# Elongation factor G and a nanobody: a study in interface edits

The target is elongation factor G from *Aquisphaera giovannonii*, possibly a single domain of it.

Target sequence: MALWTVDREFDQPIRHACLTASGGSYVAVFTLRLAPDLDDAAVRFVNAVEDPEVGHWALHIEEGVRAYVETRAAAGFPVGYLRVTLVEITLHPVDSQPYRFREAAVMAMTQAFEAVGVELS

Starting nanobody, numbered sequentially along the chain: EVKLVESGGGLVQPGGSLRLSCAASGSNLRNMATGWYRQTPGKQRDLVADILRSGEIYYGDSVKGRFTISRDNTKNTVYLQMNSLKPEDTAVYYCYGFLGPAGDYWGQGTQVTVSS

Modelled complex:
């Protein structure tokens, strides 16, 4: 019944660090914008990056966002009234792998909810 | 608690076929994004094929048209049908599962060798 959302619009950058084949430090880099959406109880994901190459990468990020939301619901802290927008992404042709972007999306959602998460009464 | 066990690897001639299986326990496959990655020595694991929880499927560029991933939720098993195999497909193939904050899960890997 009591859903969790964010208390304000909040940009959560994420730079998921790991050793890569190219020697770079980051395997997934993007920014999620979280905002309350009090007109809609659902969690909505929007890809705002206008680059055709980004399309399927955004779906991997959404998979991580959805997995975070489902885990919260199972733990008794369901999420709703939330819009999550992908606003920036950096892709590396060798180092970018889908599972890294899913991991990073969970990290971004976790950090954002620690910072601005609020339970609606 | 979640375990992924691969089978079906082996030695095959160029142009041949193999079918890999990954049996999951400790969670239902419908609760996870799952798929296959492969690794050659000195390189990171590369995407072969993924199935998202939505059912959407993605393939690595080098295997499109030759490999087919499928999932049987009643057997809690994901499969990789590999056709028209090339020496470049030689690698250790890992089954992979993603449960969000619960983490990433990897099988132990199965060797596929394509050689005449």
């Amino acid at each position: 019944m009591a859903l969790w959302t964010v208390d304000r619009e909040f940009d959560q950058p994420i730079r998921h660090a790991c050793l890569t084949a190219s020697g770079g430090s980051y395997v997934a880099v993007f920014t999620l914008r979280l905002a309350p959406d009090l007109d809609d109880a659902a969690v909505r994901f929007v890809n705002a990056v206008e680059d055709p190459e980004v399309g399927h990468w955004a779906l991997h990020i959404e998979e991580g966002v959805r997995a975070y939301v489902e885990t919260r619901a199972a733990a008794g802290f369901p999420v709703g009234y939330l819009r999550v927008t992908l606003v920036e992404i950096t892709l590396h042709p060798v180092d970018s792998q889908p599972y890294r972007f899913r991991e990073a999306a969970v990290m971004a959602m976790t950090q954002a909810f620690e910072a601005v998460g609020v339970e609606l009464s | 608690e979640v375990k992924l066990v691969e089978s079906g690897g082996g030695l095959v001639q160029p142009g041949g076929s193999l079918r890999l299986s990954c049996a999951a326990s400790g969670s239902n496959l419908r609760n996870m994004a799952t798929g296959w990655y492969r690794q050659t020595p000195g390189k990171q694991r590369d995407l072969v094929a993924d199935i998202l929880r939505s059912g959407e499927i993605y393939y690595g560029d080098s295997v499109k048209g030759r490999f087919t991933i499928s999932r049987d939720n009643t057997k809690n098993t994901v499969y990789l049908q590999m056709n028209s195999l090339k020496p470049e497909d030689t690698a250790v193939y890992y089954c992979y599962g993603f449960l969000g904050p619960a983490g990433d899960y990897w099988g132990q890997g199965t060797q596929v060798t394509v050689s005449s």

Every structure and every binding outcome described here was computed by a predictive model; none was measured in the laboratory.

## 1. R53S, E56T, P101L and A102S

This mutant combined R53S and E56T in CDR2 with P101L and A102S in CDR3, and it was predicted to bind more weakly than the starting design, which remained the best design so far. R53 had formed salt bridges with the target's E63 and E70 and packed against E63 and A67. P101 had packed against Y68, T71 and V106, while E56 only grazed L59 and A102 had no lasting contact. The mutant's own pose was uncertain, so its new contacts could not be read. Serine's lack of charge at 53 may have contributed, but the four edits cannot be separated.

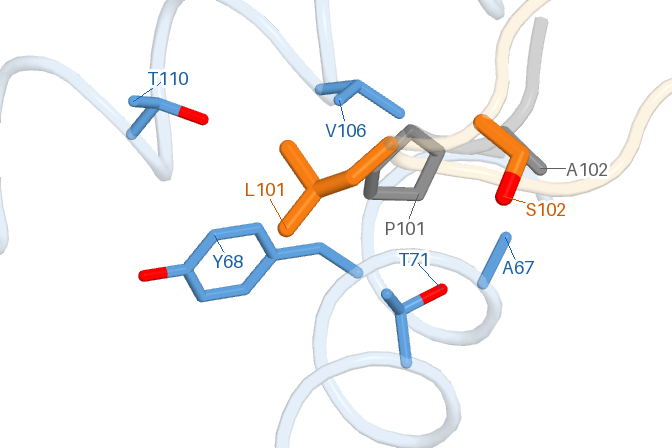
Close-up of P101L and A102S near the target's A67, Y68, T71, V106 and T110, with old side chains gray, new ones orange and target residues blue. Here and below, any dashes link polar atoms that lie close in one sampled model; some don't hold up in repeat predictions, and the text doesn't count them.

## 2. R53W, Y58W, Y96V and P101N

Here R53W and Y58W changed CDR2, while Y96V and P101N changed CDR3. The mutant ranked lower than the best design so far, and none of its edits was kept. Beyond R53's salt bridges, the old side chains had supplied packing: Y58 on the target's H56 and H60, Y96 on Y99, and P101 on Y68, T71 and V106. The model gave no trustworthy placement for the replacements. Tryptophan cannot replace arginine's positive charge beside E63 and E70, a possible factor among several.

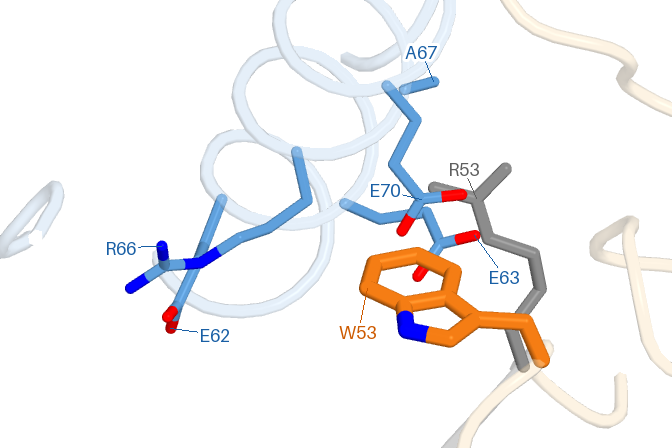
Close-up of R53W, laid onto the earlier design's pose, with the target's E62, E63, R66, A67 and E70.

## 3. L52H and E56A

Both edits, L52H and E56A, fell in CDR2, and together they were expected to hurt binding; the starting design stayed in place. L52 had sat lightly against the target's L59, H60, E63 and R102, and E56 had only brushed L59. No reliable contacts were available for H52 or A56. Histidine is more polar than leucine, which may suit the neighborhood of L59 less well, though E56A could also have played a part.

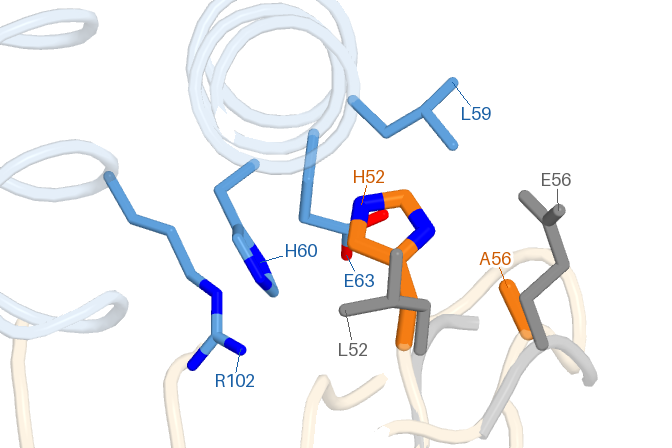
Close-up of L52H and E56A, laid onto the earlier design's pose, with the target's L59, H60, E63 and R102.

## 4. D50P, R53E, Y96R and P101R

This mutant carried D50P and R53E in CDR2 and Y96R and P101R in CDR3. Its predicted affinity was lower, so the best design so far did not change. D50 had formed a salt bridge with the target's R102, and proline could not. R53E put a negative charge where a positive one had faced E63 and E70, so repulsion is a likely contributor. Y96 and P101 had provided packing, on Y99 and on Y68, T71 and V106 respectively. The new pose was too uncertain to divide the loss among the edits.

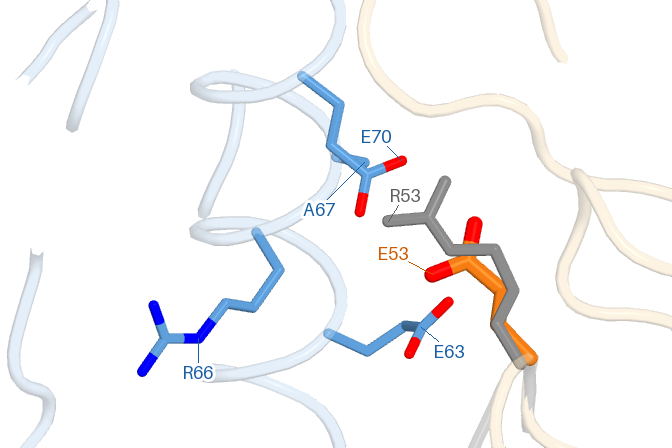
Close-up of R53E, laid onto the earlier design's pose, with the target's E63, R66, A67 and E70.

## 5. E56R and G100P

With E56R in CDR2 and G100P in CDR3, the mutant was predicted to bind more weakly, and neither edit was carried forward. The original residues had done little at the interface: E56 touched the target's L59 lightly, and G100 came near A67 and V106. The replacements had no dependable pose. Such slight starting contacts do not explain the loss, nor do they show which edit mattered more.

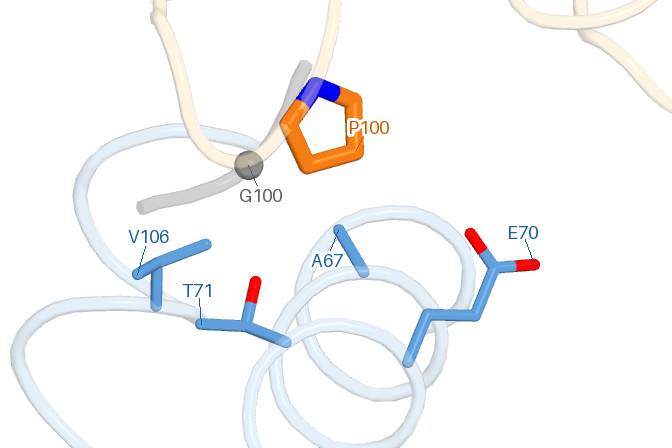
Close-up of G100P near the target's A67, E70, T71 and V106.

## 6. P101L

P101L, a single CDR3 edit, was predicted to weaken binding, leaving the starting design as the best so far. P101 had packed against the target's Y68, T71 and V106. Leucine is also hydrophobic, so a simple loss of greasy character cannot account for the result. Its placement was not predicted with confidence, and the contacts leave the cause open.

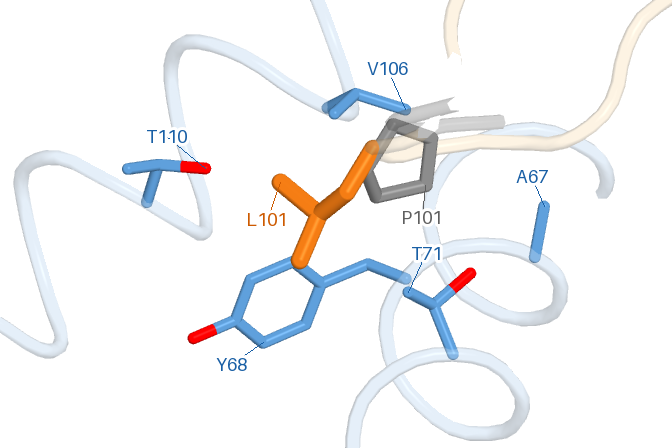
Close-up of P101L near the target's A67, Y68, T71, V106 and T110.

## 7. G100A

The only edit was G100A in CDR3, one of the smallest changes a protein can undergo. The mutant ranked lower, and glycine was retained. G100 had made only light contact with the target's A67 and V106, and the model was unsure where A100 would settle. The contacts give no clear reason for the drop.

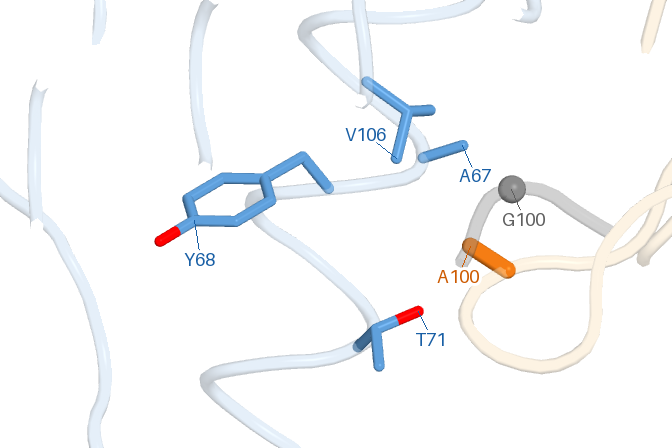
Close-up of G100A, laid onto the earlier design's pose, with the target's A67, Y68, T71 and V106.

## 8. F98L

F98L, also in CDR3, was expected to hurt binding, and F98 stayed. This phenylalanine had one of the broadest sets of contacts in the design, packing against the target's E63, G64, A67, R102 and V106. Leucine is hydrophobic but smaller, and it has no aromatic ring, so it may have covered this surface less fully. No confident pose was available to test that reading.

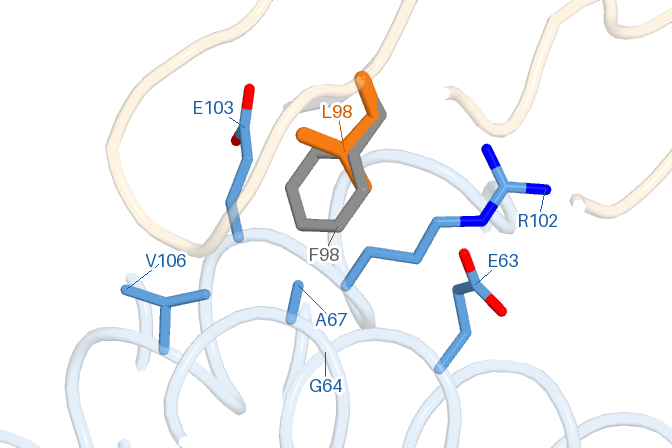
Close-up of F98L, laid onto the earlier design's pose, with the target's E63, G64, A67, R102, E103 and V106.

## 9. A33K

In CDR1, A33K replaced a small side chain with a long, positively charged one. Predicted affinity was lower, and the edit was dropped. A33 had packed against the target's E63. Opposite charges might have been expected to help there, but lysine's much greater size may have been hard to fit where alanine had sat. The model did not place K33 reliably.

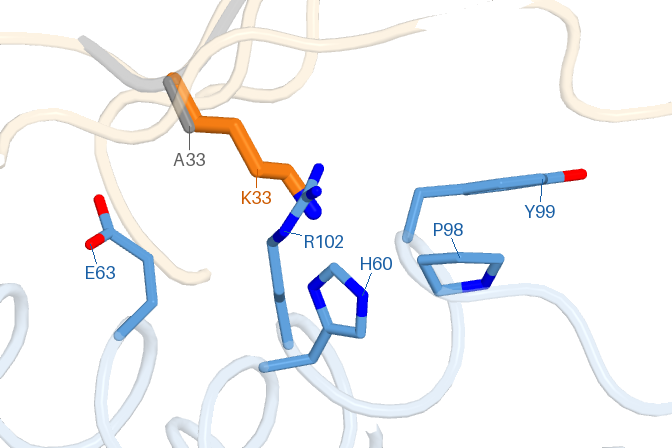
Close-up of A33K, laid onto the earlier design's pose, with the target's H60, E63, P98, Y99 and R102.

## 10. Y96K and D104S

Two CDR3 edits, Y96K and D104S, made up this mutant, which ranked below the best design so far. Y96 had packed against the target's Y99. D104 had packed against E103 despite both being negatively charged, so serine removed an apparent clash of charge. Lysine, however, removed an aromatic ring beside Y99, which may have cost more. With both edits present and no firm pose, that remains an inference.

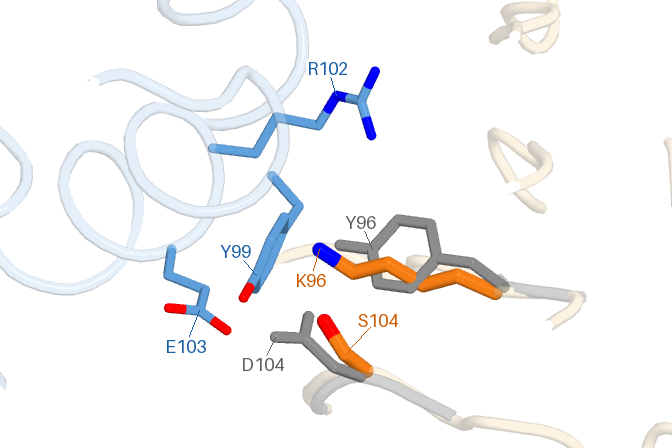
Close-up of Y96K and D104S, laid onto the earlier design's pose, with the target's Y99, R102 and E103.

## 11. F98D

F98D placed a small, negatively charged side chain at the CDR3 position that had packed against the target's E63, G64, A67, R102 and V106. It was predicted to weaken binding, and phenylalanine was kept. Aspartate lacks the hydrophobic bulk for that packing, which probably outweighed any attraction to R102. Its actual contacts could not be assigned confidently.

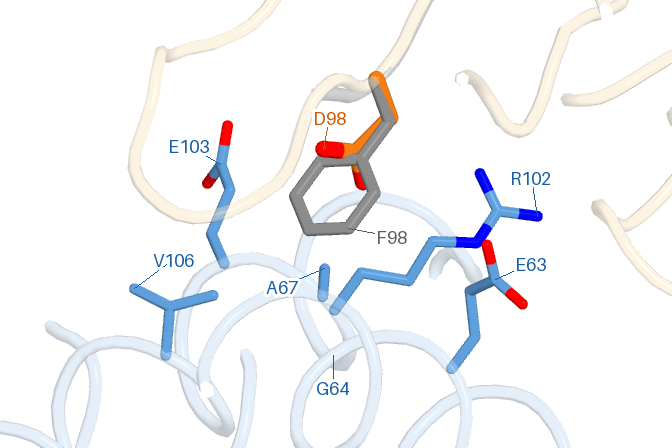
Close-up of F98D, laid onto the earlier design's pose, with the target's E63, G64, A67, R102, E103 and V106.

## 12. L52A and Y96S

L52A in CDR2 was paired with Y96S in CDR3. The mutant ranked about level with the best design so far, which was not replaced. A52 packed against the target's L59, while S96 lost the packing on Y99. Elsewhere, A33 no longer packed on E63, and D50 lost its salt bridge with R102. In return, Y37 packed on P98, and the side chain of Q44 bonded to R100 and to the backbone of D95 rather than that of V94. These gains and losses may have roughly balanced.

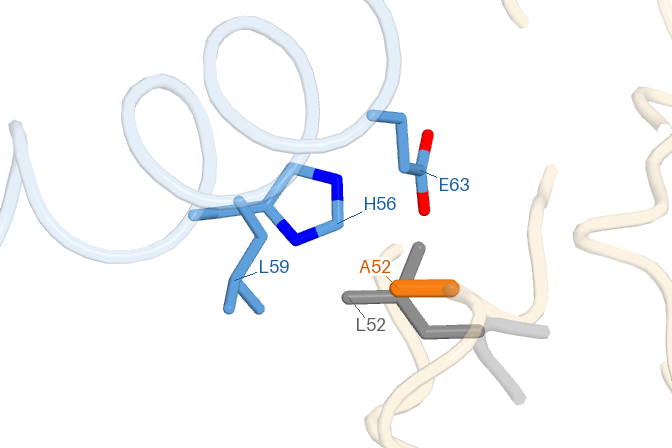
Close-up of L52A, with the old binder laid onto the new pose, and the target's H56, L59 and E63.

## 13. L52M

L52M alone was predicted to strengthen binding, and M52 was carried forward in a new best design. The old leucine had made only light contacts, whereas M52 packed against the target's E63. The backbones of R45 and R53 gained hydrogen bonds to Q97 and E63, while D46 and L47 lost theirs to Q97 and Y58 stopped packing on H60. Methionine's longer, flexible hydrophobic chain may have helped it reach a partner.

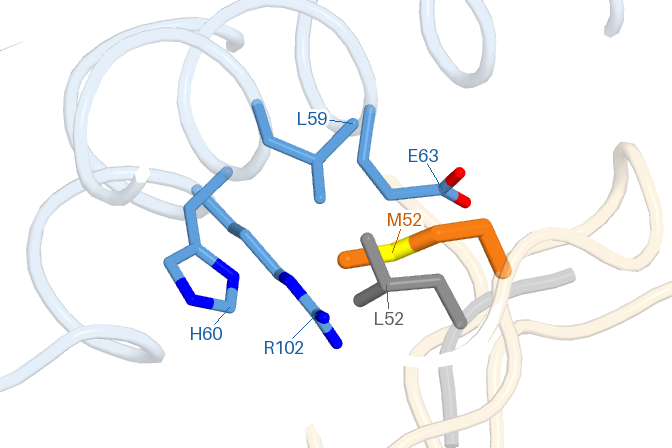
Close-up of L52M near the target's L59, H60, E63 and R102.

## 14. M32Y, M52I, G100A and D104S

This mutant joined M32Y in CDR1, M52I in CDR2, and G100A and D104S in CDR3. It ranked higher than the best design so far, and all four edits were carried forward. Y32 formed a hydrogen bond with the target's E70, where M32 had made no steady contact. I52 packed on L59 instead of E63, and S104 hydrogen-bonded to E103, where D104 had brought a like charge. A100 made no steady contact. R53 lost its salt bridge with E63, and A33 shifted its packing from E63 to R102. The new polar contacts with acidic residues may have helped, but the credit belongs to the set.

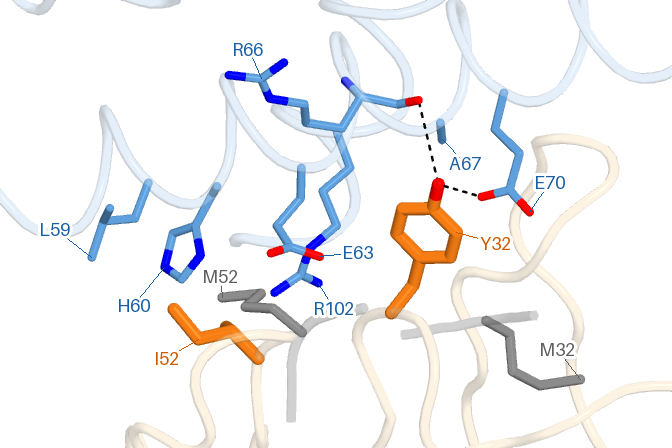
Close-up of M32Y and M52I near the target's L59, H60, E63, R66, A67, E70 and R102.

## 15. D50V, Y58R, F98W and A100P

D50V and Y58R in CDR2 were combined with F98W and A100P in CDR3. Predicted affinity was far lower, and the previous design stood. D50 had bridged to the target's R102, Y58 had packed on H56 and H60, and F98 had packed on G64, A67, R102 and V106; A100 had no steady contact. Valine cannot supply the charge that paired with R102, a plausible part of the damage. The pose was not confident, so the rest cannot be apportioned.

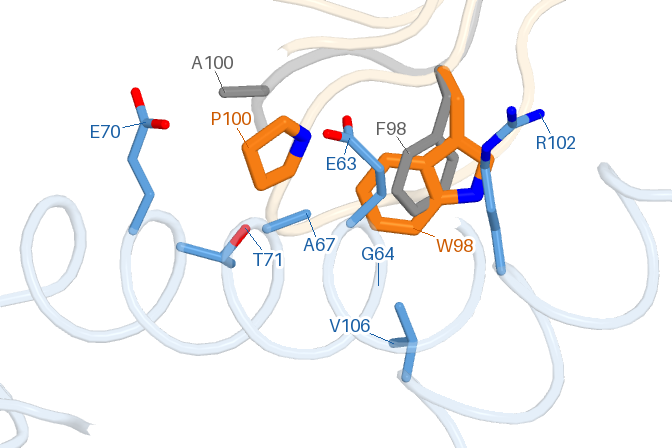
Close-up of F98W and A100P, laid onto the earlier design's pose, with the target's E63, G64, A67, E70, T71, R102 and V106.

## 16. N28I and P101L

N28I in CDR1 accompanied P101L in CDR3, this time alongside Y32, I52, A100 and S104. The pair was expected to help, and both edits were carried forward. P101 had barely met the target's T71; L101 packed against it and made a backbone hydrogen bond to it. Y32 also packed on E63 and A100 on A67, although F98 lost V106 and A102 lost its contacts with A67 and T71. Leucine's larger hydrophobic surface may have aided the packing. I28 touched nothing steadily, so its share is unknown.

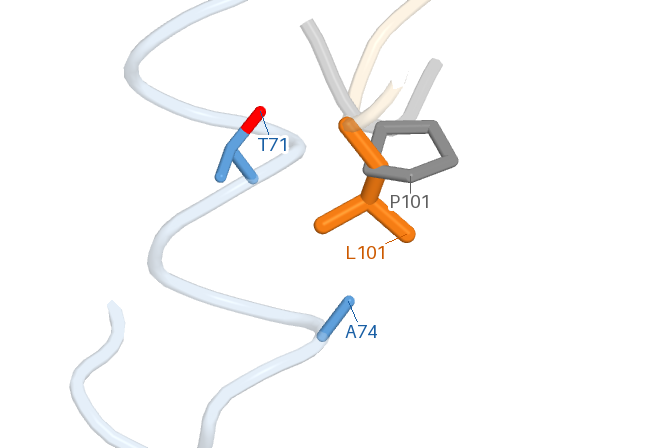
Close-up of P101L near the target's T71 and A74.

## 17. L29S, R30S, I52L and A102D

This mutant held L29S and R30S in CDR1, I52L in CDR2 and A102D in CDR3. It was predicted to bind more weakly, and the best design so far was unchanged. L52 packed against the target's E63, whereas I52 had packed on L59. The other three positions had no steady target contact before or after. The contacts do not settle which edit caused the loss.

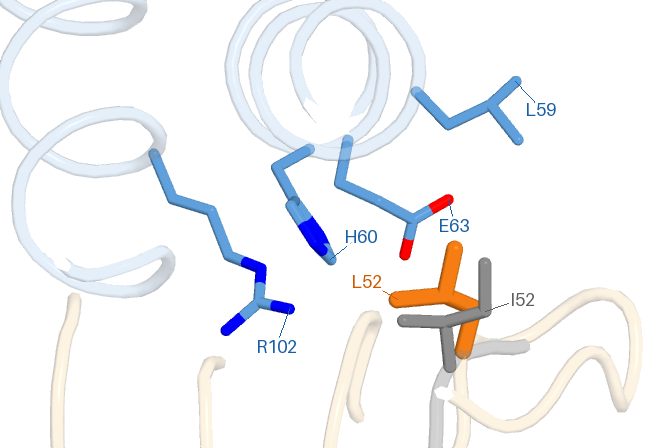
Close-up of I52L near the target's L59, H60, E63 and R102.

## 18. A100Q

A100Q was a lone CDR3 edit, and its predicted binding was far weaker, so A100 remained. Alanine had packed on the target's A67 and E70; Q100 kept no steady contact. R53 gained a backbone hydrogen bond to E63, which evidently did not compensate. Glutamine's larger, polar side chain was probably a poorer match for the small A67.

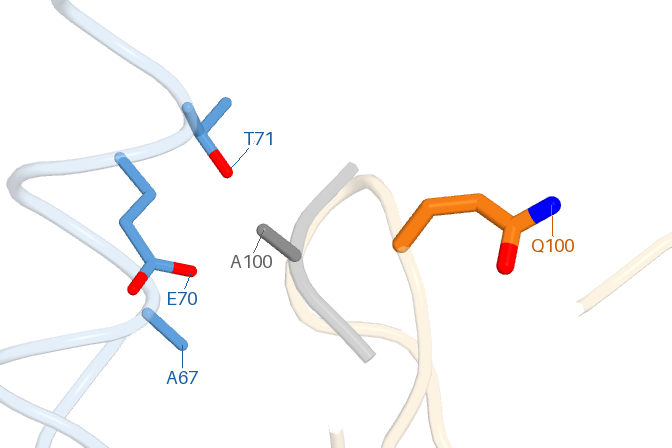
Close-up of A100Q near the target's A67, E70 and T71.

## The resulting design

The best design overall was the mutant that added N28I and P101L. Relative to the start, it carried N28I, M32Y, L52I, G100A, P101L and D104S, and its predicted affinity was far higher.

Final sequence: EVKLVESGGGLVQPGGSLRLSCAASGSILRNYATGWYRQTPGKQRDLVADIIRSGEIYYGDSVKGRFTISRDNTKNTVYLQMNSLKPEDTAVYYCYGFLALAGSYWGQGTQVTVSS

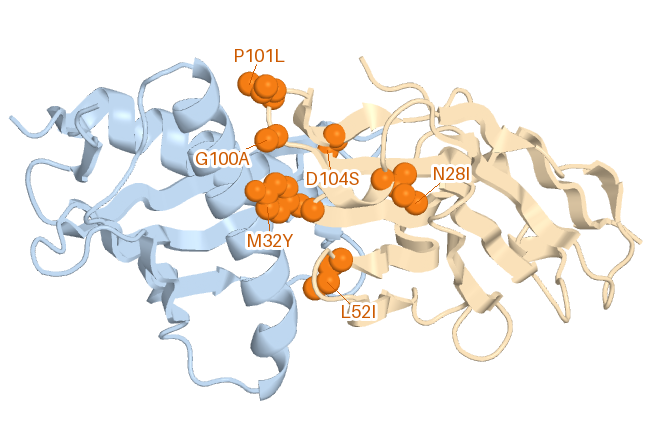
The whole final complex, with the target pale blue, the binder pale orange, and side chains that differ from the start shown as orange spheres.

## What this target wants from a binder

The predictions favor a hydrophobic center with polar or charged partners around it. At 98, phenylalanine is the best supported choice: leucine and aspartate each ranked lower alone, and tryptophan failed to help within a group. Position 52 favors a hydrophobic side chain near L59 and E63. Methionine improved on leucine by itself, while isoleucine's benefit came with other edits.

Around that center, Y32 suits the acidic E63 and E70, D50 pairs with R102, and S104 avoids a like charge beside E103. The evidence for each comes from combined edits. Aromatic Y58 and Y96 pack on H56 and H60 and on Y99, and the replacements tried in groups brought no gain. Framework residues Y37, Q44, D46, L47 and W106 also hold the edge from D95 to R100, though none was edited.

Small side chains look best at 33 and 100, where lysine and glutamine, respectively, ranked lower alone. Context matters too: A100 and L101 each ranked lower alone in the starting design, yet both belonged to later improvements. R53 is less certain. Its replacements appeared only in weaker groups, but it has no listed contact in the final design. The predictions advise against acidic side chains facing E63, E70 or E103, and against bulky or polar ones beside A67.